Side-chain substitutions in a nanobody designed against CbpM

The target was the chaperone modulator CbpM from an unclassified Haliea: MNDIALRISLGEVCECEQVSRQWLVTMVEHDIVIPVSVAGEVEDWMFDTRSVPWMKRAIRLHRDLELDWVAIAMILELQQQREELLVENRCLQQRLQRFLVEG

The starting nanobody, numbered sequentially rather than by an antibody scheme, was: QVQLQESGGGLVQAGGSLRLSCAASGSTFIIRAVGWYRQAPGKEREFVAGILGFIRISYADSVKGRFTISRDNDTVYLQMNSLKPEDTAVYYCAAGKSRFSLQLTPMNYWGQGTQVTVSS

All structures and outcomes described here were computed, and none reflects a measured affinity.

The first step changed binder Ile30 to Gly and Arg32 to Phe in CDR1, and Ile55 to Arg in CDR2. The original residues had no assignable contacts, since the starting design could not be placed reliably. The result was a predicted gain and became the reference, the running best on which later substitutions were made. Phe32 packed against target Ile34, while Gly30 and Arg55 only grazed target Gln80 and Trp45, respectively. A nonpolar partner for Ile34 plausibly helped, although this step could not apportion credit.

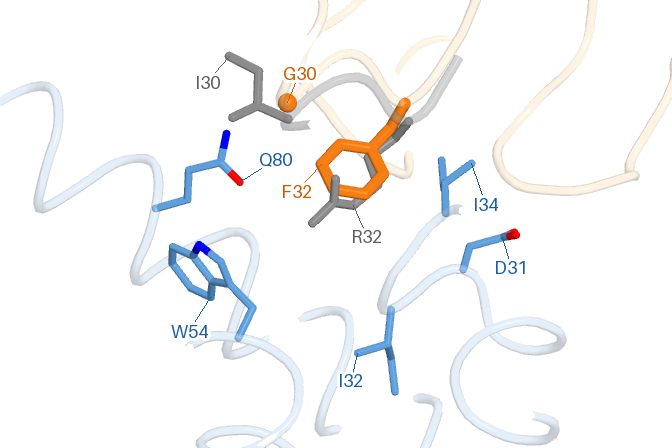
Arg32 to Phe and Ile30 to Gly, with old side chains in gray, new ones in orange, and target residues, including Ile34 and Gln80, in blue. Each close-up shows one of several predicted models, with close polar atoms joined by dashes; the discussion ignores those that don't recur across predictions.

Next came Gly53 to Asn, at a CDR2 position that lightly touched target Asp31 and Ile34. The variant scored below the reference and was set aside. It had no dependable placement, suggesting that the loop needed either the small size of glycine or its backbone freedom.

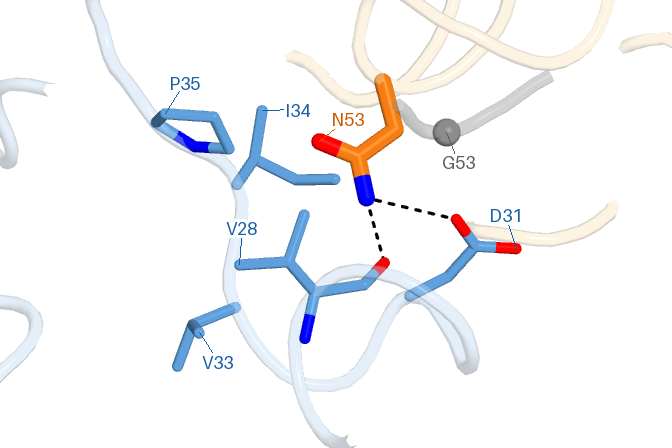
Gly53 to Asn beside target Asp31, Ile34 and Pro35.

Changing Phe32 to Arg restored the starting residue in place of the ring that lay against target Ile34. This came out behind in the prediction. The binder no longer docked convincingly, probably because a flexible, charged side chain was a poor partner for isoleucine. Phe32 was retained.

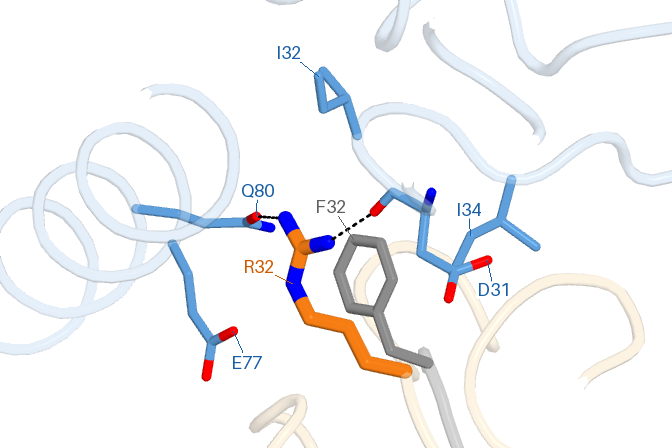
Phe32 to Arg near target Asp31, Ile32 and Ile34.

The substitution of Leu52 to Ile altered a CDR2 residue in marginal contact with target Asp31. It scored above the reference and was carried forward. Ile52 made the same marginal contact, so the interface offered no explanation; branching nearer the backbone may have steadied the loop.

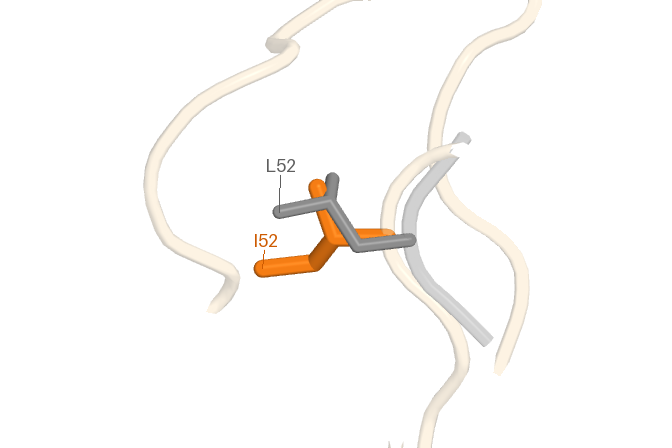
Leu52 to Ile, with no target residue near enough to be drawn.

With Phe32 to Leu, an aliphatic side chain replaced the aromatic partner of target Ile34. A large predicted loss followed, and the reference stood. No reliable complex emerged, which implied that hydrophobicity alone was insufficient and that the ring's reach or flat face mattered.

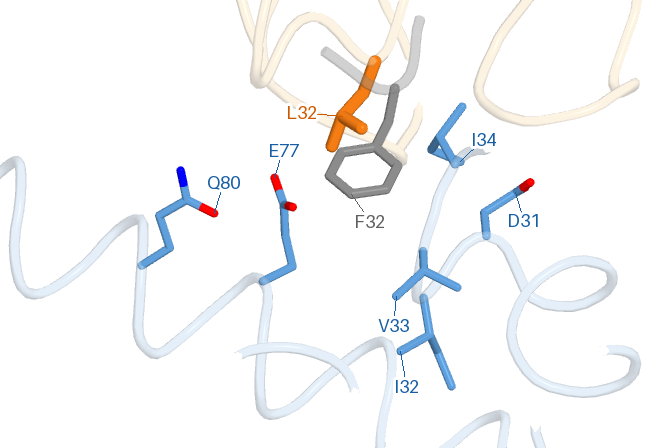
Phe32 to Leu alongside target Ile32, Val33 and Ile34.

One step combined Ser27 to Tyr, Ile52 to Leu and Phe100 to Pro. Ser27 in CDR1 had hydrogen-bonded to target Arg50, Ile52 had brushed target Asp31, and Phe100 in CDR3 had rested on the target helix at Ala73, Met74 and Glu77. The combination scored far below the reference and was dropped. Its position on the target was uncertain. Proline removed a broad packing surface and may have distorted CDR3, but its effect could not be separated from the others.

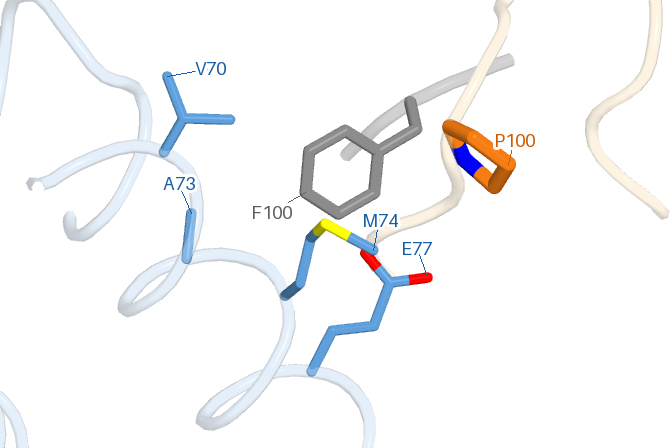
Phe100 to Pro, superimposed on the earlier design's pose, near target Ala73, Met74 and Glu77.

In CDR3, Ser98 to Tyr replaced a residue that hydrogen-bonded to target Glu77. The prediction put this variant far behind, so serine stayed. No trustworthy contacts remained. Although both residues carry a hydroxyl, tyrosine holds it beyond a bulky ring, which probably could not fit where serine had approached the helix.

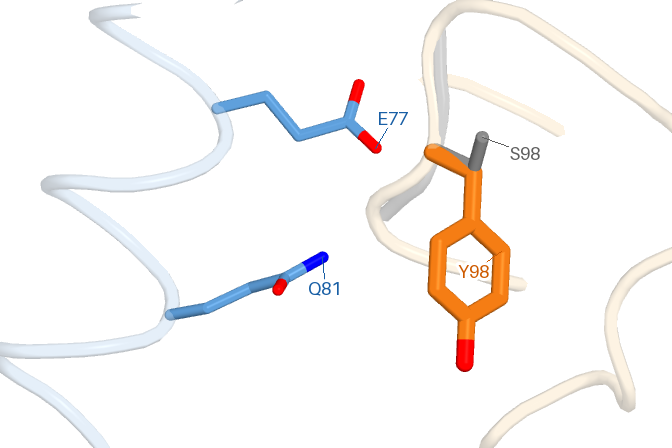
Ser98 to Tyr with target Glu77 and Gln81.

Phe32 to Trp, Gly53 to Asp and Phe54 to Trp were then made together. Phe32 had packed against target Ile34, and Gly53 had skimmed target Asp31 and Ile34. Phe54 had lain against target Pro35 and Val38, with its backbone hydrogen-bonded to Asp31. The predicted loss was large, and none was kept. The binder lacked a settled position, perhaps because larger rings crowded the target loop or the new carboxylate repelled its Asp31.

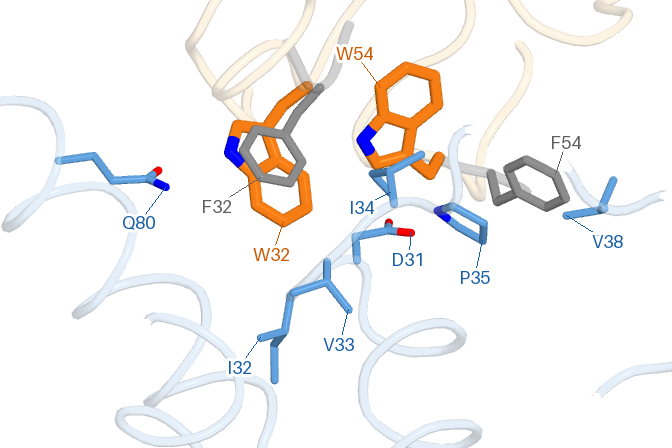
Phe54 to Trp and Phe32 to Trp, overlaid on the earlier design's pose, near target Ile34, Pro35 and Val38.

Phe100 to Ser removed the ring that covered target Ala73, Met74 and Glu77. This design scored far below the reference, which was unchanged. Ser100 only just reached Glu77, suggesting that a small polar residue could not supply the packing surface this helix required.

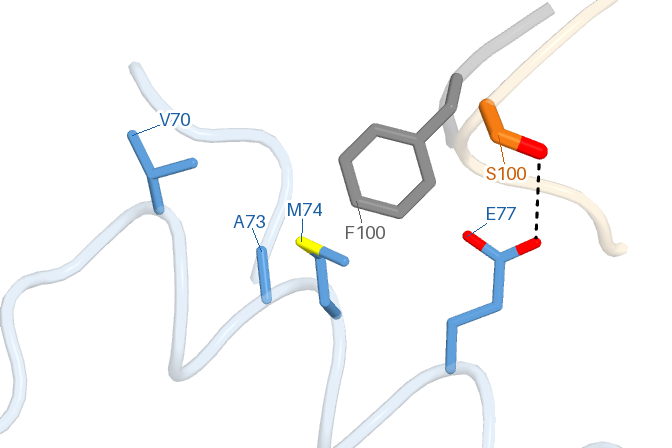
Phe100 to Ser facing target Ala73, Met74 and Glu77.

The binder's contact with target Ile34 was varied again by Phe32 to His. The outcome was a predicted loss, and phenylalanine remained. His32 still packed against Ile34; binder Phe54 now did so too, and binder Ile52 closed onto target Asp31, but the backbone hydrogen bond from Phe54 to Asp31 disappeared. A flat ring apparently preserved the docking, while the smaller, more polar imidazole suited this site less well.

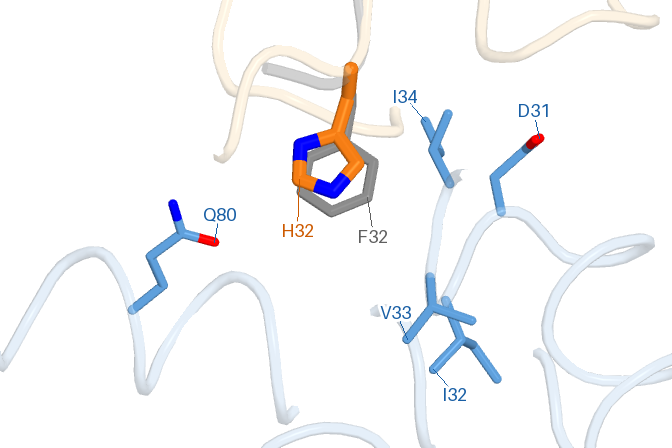
Phe32 to His next to target Asp31, Ile32, Val33 and Ile34.

Gly53 to Met introduced a long side chain where glycine had scarcely touched target Asp31 and Ile34. It came out far behind in the prediction and was discarded. As with asparagine, the complex was poorly defined. Losses with both polar and nonpolar residues pointed to limited space or backbone geometry.

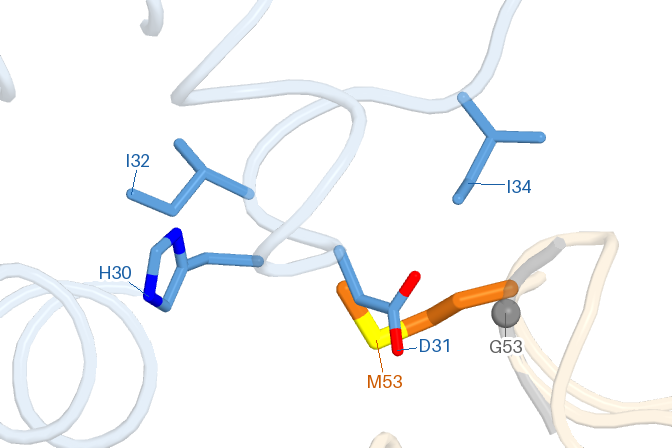
Gly53 to Met, placed on the earlier design's pose, beside target His30, Asp31 and Ile34.

Another step joined Phe32 to Leu, Arg99 to Gln and Phe100 to Leu. Arg99 had hydrogen-bonded to the target backbone at Asp31, Ile32 and Ala73, and met target Glu77 through packing and its own backbone hydrogen bond. Phe32 had contacted target Ile34, and Phe100 target Ala73, Met74 and Glu77. A large predicted loss left the reference in place. No credible pose was found, but Leu32 had already done comparable harm alone, so the CDR3 substitutions could not be judged.

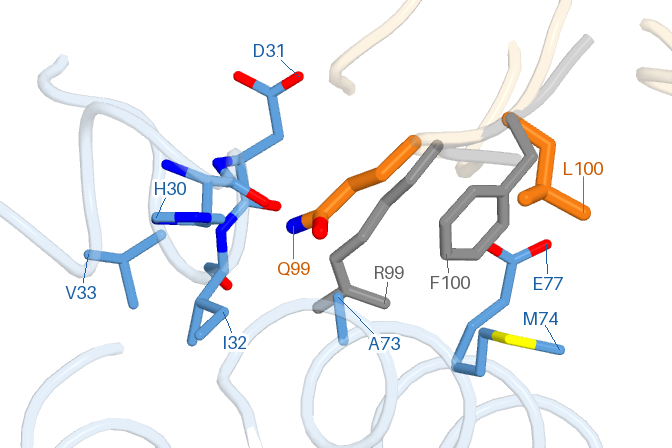
Arg99 to Gln and Phe100 to Leu, mapped onto the earlier design's pose, with target Asp31, Ile32, Ala73 and Glu77.

Ser27 to Arg, Phe54 to Glu and Arg99 to Gln followed as a group. Ser27 had bonded to target Arg50, Phe54 had engaged target Asp31, Pro35 and Val38, and Arg99 had bridged the target's loop and helix. The variant scored far below the reference and was not retained. It could not be positioned with confidence. Repulsion from Arg50, charge on a nonpolar patch and the shorter reach of glutamine were all possible causes.

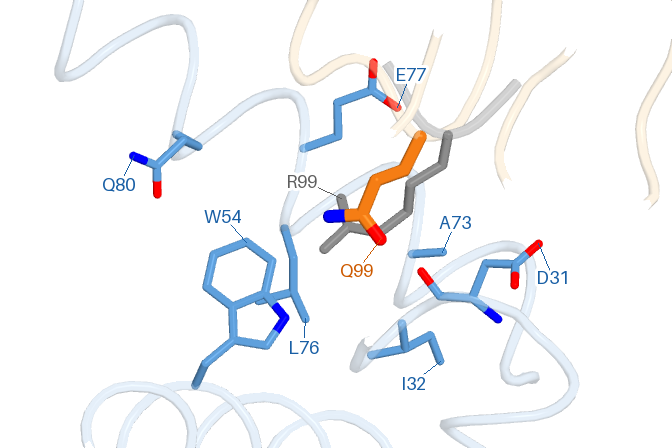
Arg99 to Gln among target Asp31, Ile32, Ala73 and Glu77.

Pro106 to Arg changed a CDR3 residue with no persistent target contact. It came out ahead in the prediction and gave the new reference. Arg106 also lacked a consistent partner at this stage, leaving the gain unexplained by contacts. Added backbone freedom or positive charge near an acidic target surface might have contributed.

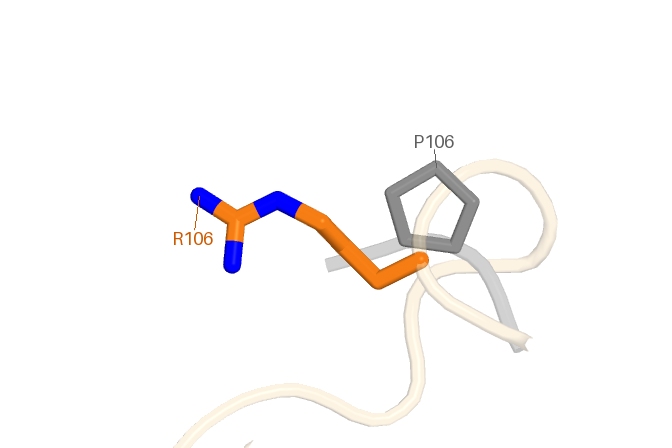
Pro106 to Arg, with no target residue within drawing distance.

Phe54 to Tyr added a hydroxyl to a residue that, in this reference, packed against target Val28, Pro35 and Val38 and bonded through its backbone to target Asp31. The substitution brought a predicted gain and was adopted. Tyr54 lay against target Ile34, Pro35 and Val38 and hydrogen-bonded to the backbone of Pro35, while binder Phe32 gained packing against target Asp31, Ile32 and Val33. Tyrosine probably helped by keeping the aromatic surface while offering a donor to an exposed carbonyl.

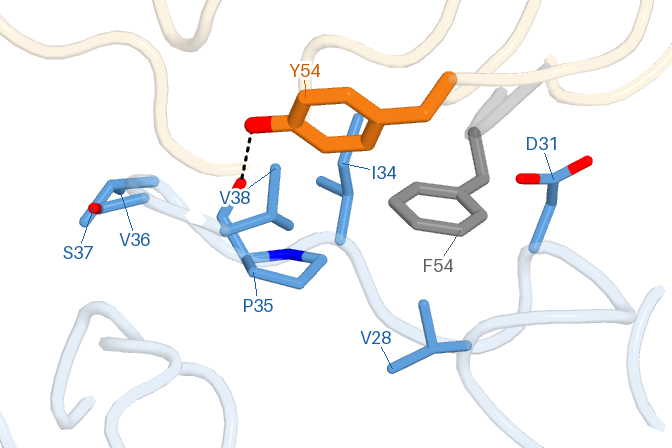
Phe54 to Tyr along target Val28, Ile34, Pro35 and Val38.

On this background, Ile52 to Leu reversed the earlier substitution at a position still grazing target Asp31. It scored below the reference, and isoleucine was kept. Leu52 touched Asp31 just as faintly. Binder Tyr54 acquired packing against target Val28 and a backbone hydrogen bond to Asp31, but binder Phe32 lost its packing against target Asp31, Ile32 and Val33. Position 52 therefore seemed to act indirectly, through the seating of nearby rings.

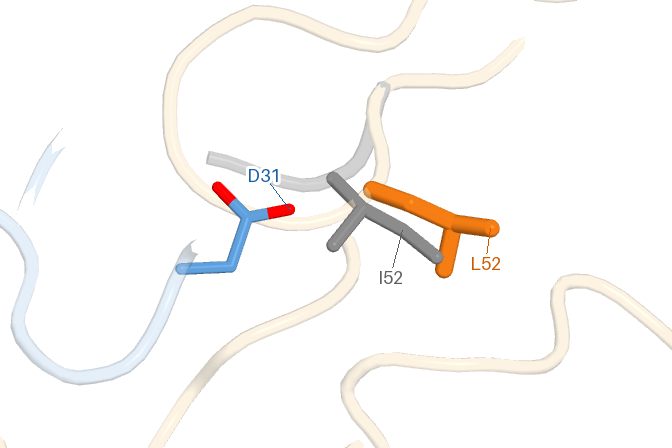
Ile52 to Leu near target Asp31.

The best design overall carried Gly30, Phe32, Ile52, Tyr54, Arg55 and Arg106, and came out far ahead of the start, with a confidently predicted interface: QVQLQESGGGLVQAGGSLRLSCAASGSTFGIFAVGWYRQAPGKEREFVAGIIGYRRISYADSVKGRFTISRDNDTVYLQMNSLKPEDTAVYYCAAGKSRFSLQLTRMNYWGQGTQVTVSS

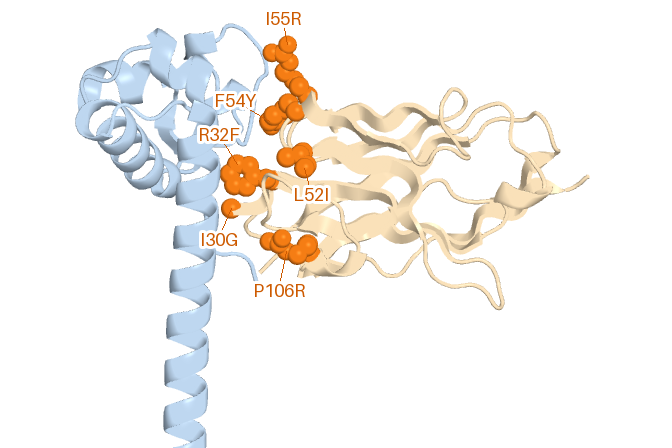
The whole final complex, with the target in pale blue, the binder in pale orange and side chains differing from the start as orange spheres.

Overall, the predictions favored a binder that held both the target loop from Asp31 to Val38 and the helix around target Glu77. The loop was best served by binder Phe32 and Tyr54, aromatic residues supported by Ile52 and an unsubstituted Gly53. The helix favored a small hydrogen-bonding residue at binder position 98 and a broad nonpolar ring at 100, with the long Arg99 spanning both surfaces, although that arginine was never varied alone.

In the final model, binder Arg56, Lys97 and Arg106 formed salt bridges with target Asp31, Glu84 and Glu77, respectively. Binder Ser27 bonded to target Arg50, binder Phe29 packed against target Asp48, Arg50, Ser51 and Trp54, and framework Asn73 of the binder met target Ser37 and Val38. Of these positions, only 106 was tested individually. The predictions disfavored arginine, leucine or histidine at binder position 32, leucine at 52, an added side chain at 53, bulk at 98 and a small polar residue at 100.